# Antibody mutations against a cyanobacterial C-type lysozyme inhibitor domain

The binder covers a surface of β-strands and adjoining loops, where exposed leucines lie among polar side chains and backbone groups. The target is a C-type lysozyme inhibitor domain-containing protein from Cyanophyceae, and the binder is an antibody Fv. All structures and binding outcomes here are computed, and none comes from an experiment.

Target sequence: MKLLSKQSTVLLGLTTCVLAHLPLPASADSTASLLLSLKCQSDYTVNVWRRYASGELLYRATGPLGNLRLGNGTRENTGAAEVYKFKNDNYVYQVLGGRGDHRQQGTLEVFKNGRSLLSQACGQEG

Starting design: VH: EVQLQESGPSLVKPSQTLSLTCSVTGDDVGDLQWSWIRKFPGNKLEYMGYIDPLGKTYYHPSLKSRISITRDTSKNQYYLQLNSVTTEDTATYYCASHSLDVWGAGTTVTVSS VL: DIVLTQSPATLSVTPGDSVSLSCRASQSIPFKNHWYQQKSHESPRLLIKYASIKQSGIPSRFSGSGSGTDFTLSINSVETEDFGMYFCQQTAGRLSTFGGGTKLEIK

This is the structural model for those sequences.
Amino acid sequence: MKLLSKQSTVLLGLTTCVLAHLPLPASADSTASLLLSLKCQSDYTVNVWRRYASGELLYRATGPLGNLRLGNGTRENTGAAEVYKFKNDNYVYQVLGGRGDHRQQGTLEVFKNGRSLLSQACGQEG
Amino acid sequence: EVQLQESGPSLVKPSQTLSLTCSVTGDDVGDLQWSWIRKFPGNKLEYMGYIDPLGKTYYHPSLKSRISITRDTSKNQYYLQLNSVTTEDTATYYCASHSLDVWGAGTTVTVSS
Amino acid sequence: DIVLTQSPATLSVTPGDSVSLSCRASQSIPFKNHWYQQKSHESPRLLIKYASIKQSGIPSRFSGSGSGTDFTLSINSVETEDFGMYFCQQTAGRLSTFGGGTKLEIK
Repeated sequence: MKLLSKQSTVLLGLTTCVLAHLPLPASADSTASLLLSLKCQSDYTVNVWRRYASGELLYRATGPLGNLRLGNGTRENTGAAEVYKFKNDNYVYQVLGGRGDHRQQGTLEVFKNGRSLLSQACGQEG
Repeated sequence: EVQLQESGPSLVKPSQTLSLTCSVTGDDVGDLQWSWIRKFPGNKLEYMGYIDPLGKTYYHPSLKSRISITRDTSKNQYYLQLNSVTTEDTATYYCASHSLDVWGAGTTVTVSS
Repeated sequence: DIVLTQSPATLSVTPGDSVSLSCRASQSIPFKNHWYQQKSHESPRLLIKYASIKQSGIPSRFSGSGSGTDFTLSINSVETEDFGMYFCQQTAGRLSTFGGGTKLEIK
């Protein structure tokens, strides 16, 4: 509650995230390819997409406190992992994913002013 | 400049409840994830559990029936409660940020008759 | 539970030697391996996150590598201040676990 209700006003106020405001049908993901889909602890679900036309990286998260939609992400390969970062003011939403055979494992980490606010182990549950 | 400080008894009798407090300065306890870790004699570390910003808790399976982690945002503190202790719970107990980049100094608890 | 096996248990070296410490996971943890140093009478200190990401203030002689199940902490040219315990950690499971540690000691 406190994390997203205080930060949801700031996060939802990110009006430059144009894709979050477009009405899309249930199958409208045809404009982007899914790069990473994680089910995280605390009932967070996180998807990272790449838009076909622009190559823009998109962050799409659903959690107990609502949905968050961000754009203009960056991607870095550390050898062991793919690291996706999405900035929103003084917050950074960092999604790490495994490479190759390990793509189904990941981590969501949220930083505020460079300090880890939330860190969730992510994967697939049966 | 987040700082953590453990406090509580250094001696607890078997079958009693171990209760520890972590006092946090430099951050709001309600905004971050906070952990308890213990180190047994012989240098074995055990991650005991954590509490997230939503107040949801996650515990080591072997401790799940006996452990409780809670917080008080008005005092900027979080707590460990471990019920029905035995001598095998003798350890140094640490509070730490969940990313384990900031640790308290540790408090040694002996469980003995 | 995901078990981390560190080897060797003890590593005796002379300052200036280069060493490698091993951490092997009982199942894949792709990149979710982390390394800590603990000197006598100190709290653990985070060195490396996510297999290879060195933390701020950590000397350049430390590096991490590996993925999947096999991970390595390397120290090029060990200094006297580096002696102590080293622990690996995994955060891939529902709850984190630590390895049993490697003691780095002077020969």

Residues are numbered sequentially along each chain, not by an antibody convention. Each design is made from, and compared with, the best design so far.

## The interface edges and the heavy-chain loops

The first design combines heavy-chain D27E with light-chain P30Q. D27 forms a salt bridge with target R115, and P30 rests against target H102 and Q105. Predicted binding is about the same, so neither mutation is kept. E27 only grazes R115 and Q30 contacts just Q105, which suggests some tolerance at both edges.

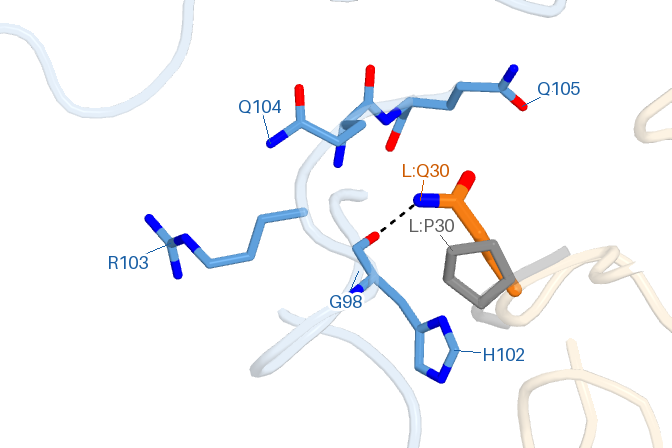
Light-chain P30Q near target H102 and Q105, with the old side chain in gray, the new one in orange and target residues in blue. Here and below, any dashes link polar atoms that lie close in one sampled model; the description keeps to bonds found in a majority of the models.

Heavy-chain D31Y and D52N come next. D31 lightly brushes target K2, K112 and L117, while D52 has no consistent target contact. The design ranks worse and is dropped. Its placement on the target is uncertain, so contacts cannot explain the result, though both mutations remove a negative charge.

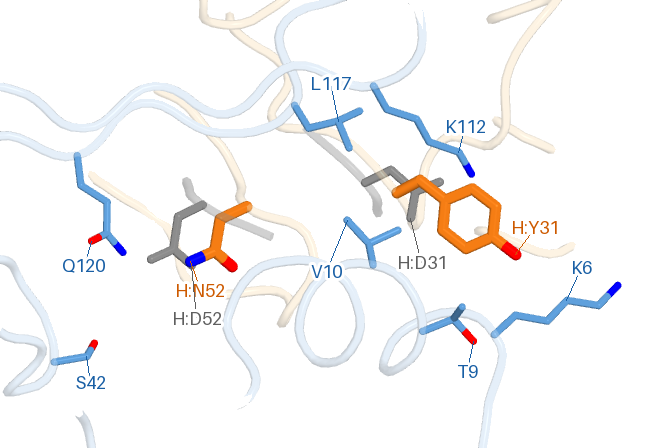
Heavy-chain D31Y and D52N, with target residues including S42, K112 and L117.

Heavy-chain D27Q neutralizes the salt-bridge partner of target R115, and heavy-chain H98E replaces a histidine lying against target S119. This pair is a poorer predicted binder and is discarded. No reliable binding geometry emerges; either the missing charge at 27 or the added one at 98 could be responsible.

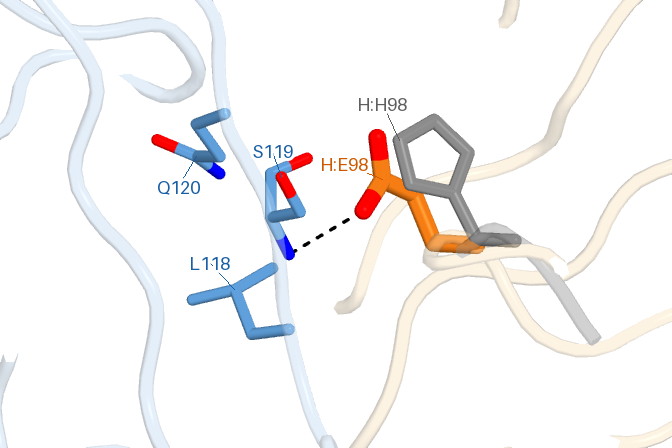
Heavy-chain H98E beside target L118, S119 and Q120.

## The second and third loops of both chains

Light-chain I53M changes a residue that contacts target T78. The design ranks about the same and is not retained. M53 reaches target V83 instead, and light-chain F31 adds contact with target Q105. One small packing contact apparently substitutes for another.

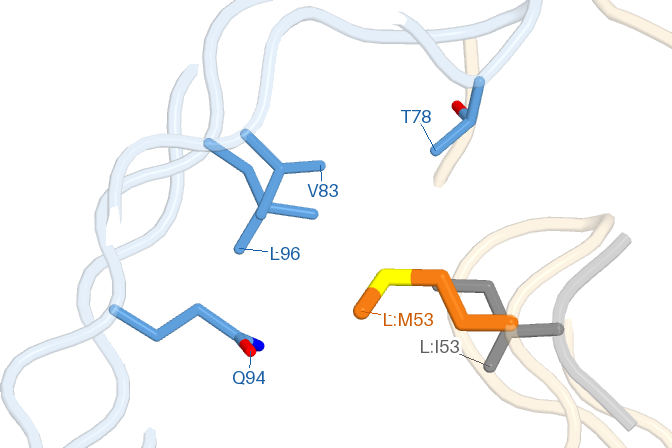
Light-chain I53M among target T78, V83, Q94 and L96.

Heavy-chain S99L and light-chain A92I enlarge two small residues. S99 skims target E109 and S116, and A92 skims target Q105 and A121. The design is predicted to bind more weakly and is set aside. It has no dependable modelled position, so crowding of these polar surroundings is only a possible reason.

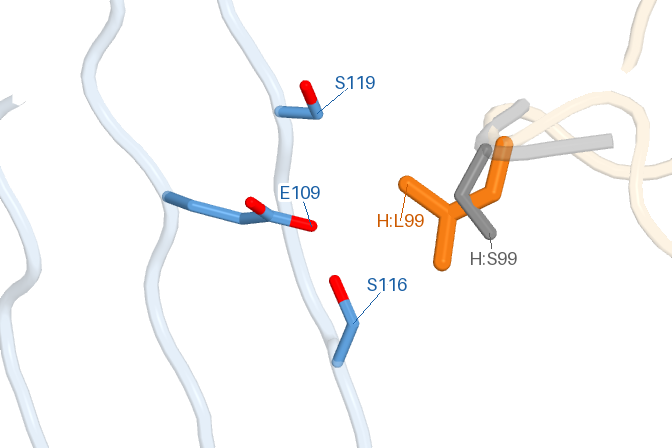
Heavy-chain S99L near target E109, S116 and S119.

Heavy-chain P53L replaces a proline with only marginal contact to target L3. The design ranks better and becomes the best design so far. L53 settles against target L118, and light-chain F31 gains contact with target Q105. Leucine extends farther than proline, and the benefit probably comes from covering exposed hydrophobic surface.

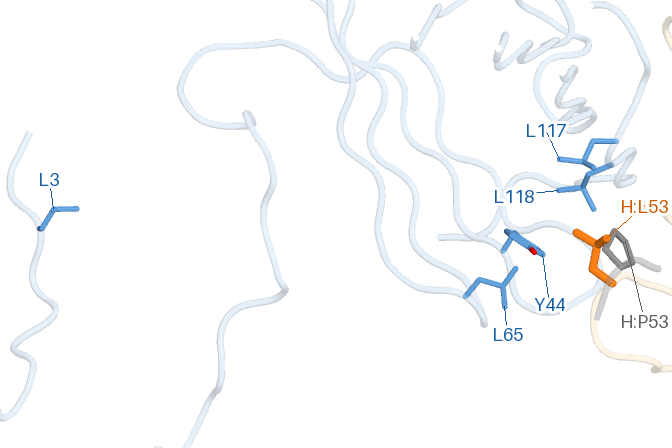
Heavy-chain P53L with target residues including L65, L117 and L118.

## The strands bearing target T107 and S119

Heavy-chain H98K is paired with light-chain K32M. At this stage H98 hydrogen-bonds to the backbone of target S119, and K32 to that of target G106. The result is a better predicted binder, and both mutations carry forward. K98 preserves the S119 bond, while M32 gives up the G106 bond and lies against target T107. Heavy-chain Q33 gains hydrogen bonds to the backbones of target L117 and S119, although light-chain F31 loses target A80. Closer pairing with the target strand may explain the gain, but neither mutation can be credited alone.

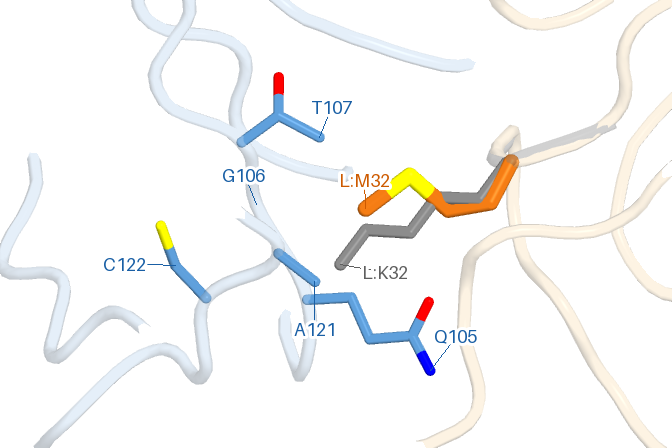
Light-chain K32M beside target Q105, G106 and T107.

Light-chain K49R alters a framework residue that forms a salt bridge with target E109. Predicted binding is essentially unchanged, and lysine stays. Arginine makes the same bridge, so either positive side chain seems to serve. Elsewhere, light-chain F31 regains target A80 while some packing on target Q105, T107 and R115 disappears.

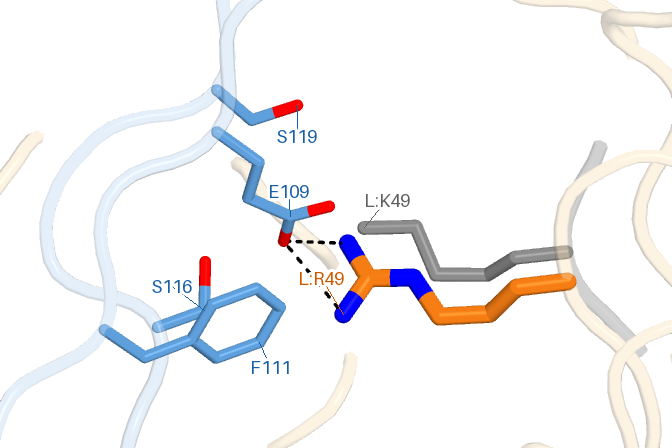
Light-chain K49R near target E109 and F111.

The next design carries heavy-chain Q33E and light-chain P30S. Q33 contacts target L118 and hydrogen-bonds to the backbones of target L117 and S119; P30 lies against target H102 and Q105. It is predicted to bind more tightly, and both mutations are adopted. E33 keeps those interactions and adds a hydrogen bond to target Q120, while S30 retains the proline's partners. Light-chain F31 trades target Q105 for A80, and light-chain M32 moves from target T107 to Q105. The carboxylate is a good acceptor and plausibly helps, though its effect is not separated from the serine's.

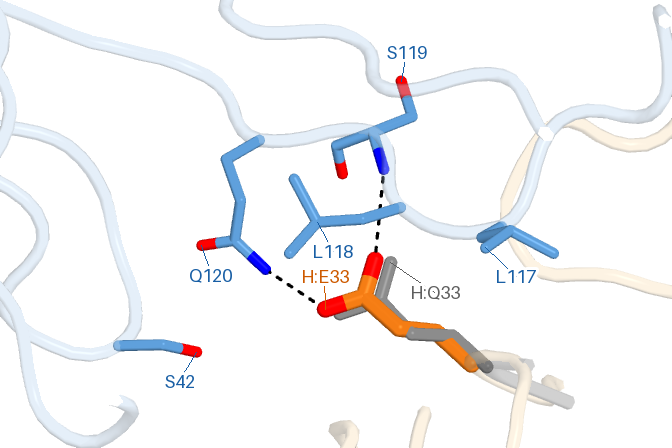
Heavy-chain Q33E alongside target L117, L118, S119 and Q120.

Heavy-chain D31Y is then combined with heavy-chain S99H. D31 just reaches target L117, and S99 has faint contact with target E109, S116 and S119. The design ranks far worse and is abandoned. The complex cannot be modelled with confidence. Both designs containing Y31 and both enlarging residue 99 lose ground, which may reflect limited room, but neither change is tested alone.

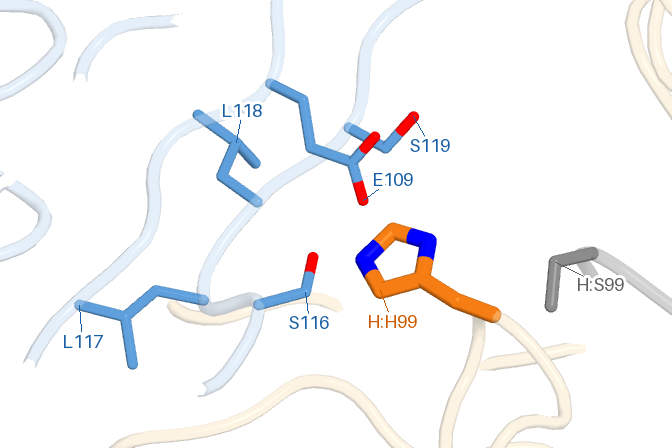
Heavy-chain S99H near target E109 and the strand from S116 to S119.

## The heavy-chain first and second loops and the light-chain second loop

Heavy-chain Y50F removes the hydroxyl from a residue hydrogen-bonded to target Q41, and heavy-chain L53Y replaces the leucine now contacting target L65 and L118. The design is a poorer predicted binder and is not kept. F50 hardly meets Q41. Y53 keeps both leucine contacts, adds target M1, L3 and Y44, and hydrogen-bonds to Y44, but heavy-chain E33 loses its backbone bond to target L117. The extra packing apparently fails to compensate for the lost hydrogen bonds.

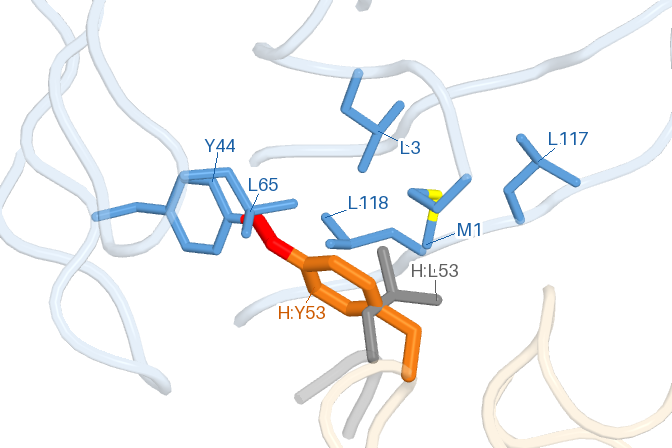
Heavy-chain L53Y among target M1, L3, Y44, L65 and L118.

Heavy-chain D52T changes an aspartate that by now hydrogen-bonds to target S42. It is predicted to bind more weakly, so aspartate remains. T52 makes no lasting target contact, and heavy-chain E33 loses its bonds to target S119 and Q120. D52 may therefore help position the neighboring loop as well as engage S42, a role consistent with the earlier result for the pair containing D52N.

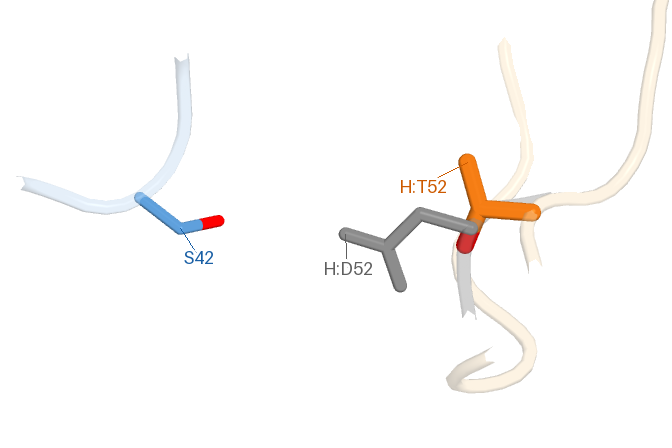
Heavy-chain D52T and target S42.

Heavy-chain L32W accompanies light-chain Y50T. L32 contacts target R115 and L117, while Y50 covers target L96 and T107 and hydrogen-bonds to target E109. The design ranks about level and is not carried forward. W32 adds target S116, whereas T50 retains only L96. Heavy-chain D27, S99 and D101 gain polar links to target K112, E109 and R115, respectively, while heavy-chain V2 and light-chain F31 lose some packing. Gains and losses may cancel.

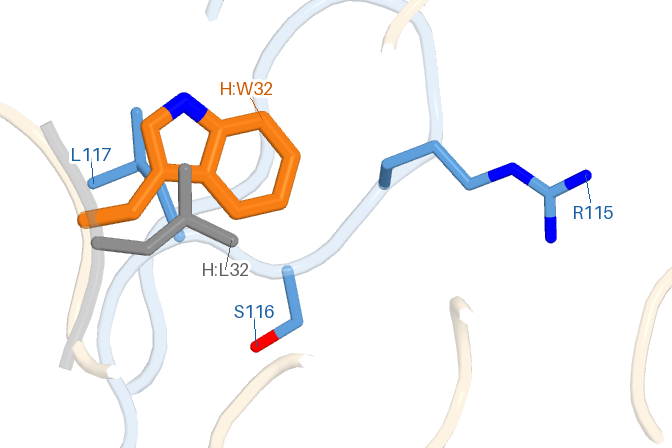
Heavy-chain L32W beside target R115, S116 and L117.

Another design pairs heavy-chain L32I with light-chain S52T. L32 lies against target R115 and L117, and S52 is in slight contact with target T78. This is a better predicted binder, and both mutations are kept. I32 contacts only L117, and T52 brushes target T78 and A80. The contacts do not explain the improvement, although both new residues are β-branched and might restrain their loops.

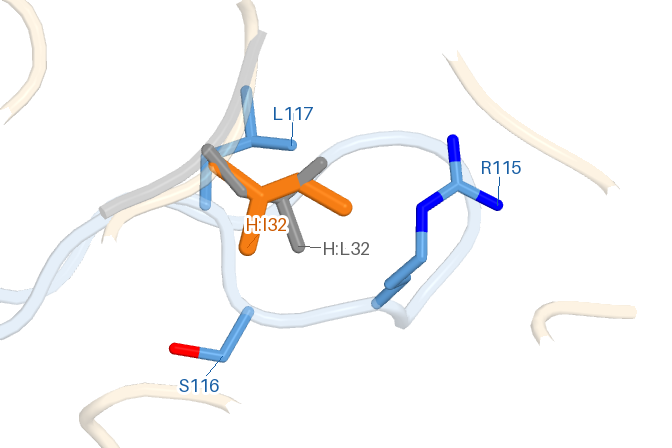
Heavy-chain L32I beside target R115, S116 and L117.

Heavy-chain L54V is combined with light-chain I53M. L54 rests on target P64 and L65, and I53 on target T78. Predicted binding shows no clear change, and neither mutation is retained. Both new residues keep the same partners, and light-chain M32 regains target T107. These sites seem to accept more than one nonpolar shape.

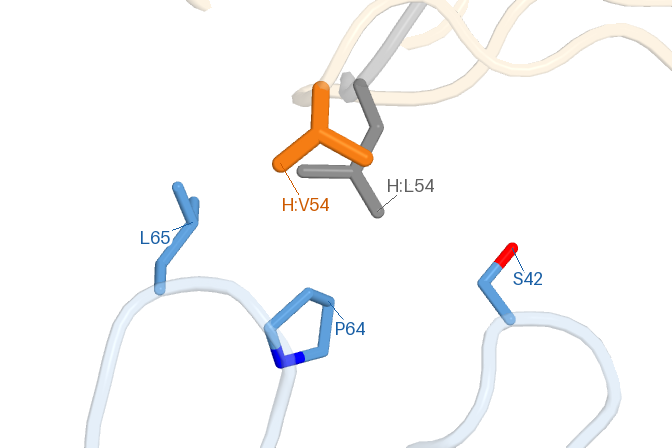
Heavy-chain L54V near target S42, P64 and L65.

## The complete interface

The overall best design carries heavy-chain L32I, Q33E, P53L and H98K, with light-chain P30S, K32M and S52T. It ranks far better than the starting design, and its interface is predicted with confidence.

Final design: VH: EVQLQESGPSLVKPSQTLSLTCSVTGDDVGDIEWSWIRKFPGNKLEYMGYIDLLGKTYYHPSLKSRISITRDTSKNQYYLQLNSVTTEDTATYYCASKSLDVWGAGTTVTVSS VL: DIVLTQSPATLSVTPGDSVSLSCRASQSISFMNHWYQQKSHESPRLLIKYATIKQSGIPSRFSGSGSGTDFTLSINSVETEDFGMYFCQQTAGRLSTFGGGTKLEIK

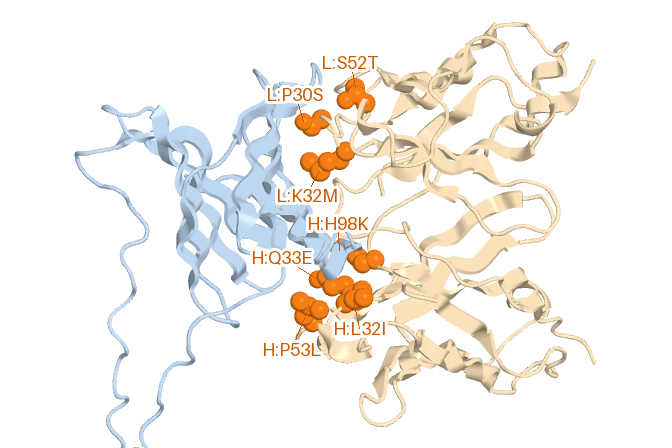
The final complex, with the target in pale blue, the binder in pale orange and side chains that differ from the start as orange spheres.

The predictions favor a binder that follows the target strand from L117 to Q120 with both hydrogen bonds and aliphatic packing. Heavy-chain E33 and K98 supply the bonds, while heavy-chain I32 covers target L117 and heavy-chain L53 covers target L65 and L118. Nearby, target Q41 and S42 suit hydrogen-bonding partners, provided by heavy-chain Y50, D52 and Y58. Leucine at heavy-chain 53 and aspartate at heavy-chain 52 have the most direct support, since single mutations test both.

On the light chain, the modelled interface places aromatic F31 over the small and nonpolar target residues around A81, L96 and G106, with Y50 beside it on target L96 and T107. Complementary charges complete the site: lysine or arginine at light-chain 49 for target E109, and an acidic residue at heavy-chain 27 for target R115.

The predictions disfavor threonine at heavy-chain 52. With less certainty, because these mutations appear only in pairs, they also argue against tyrosine at heavy-chain 31, bulky residues at heavy-chain 99, and the heavy-chain combinations D27Q with H98E and Y50F with L53Y. Added bulk is not expected to help when it comes at the cost of hydrogen bonds to the target.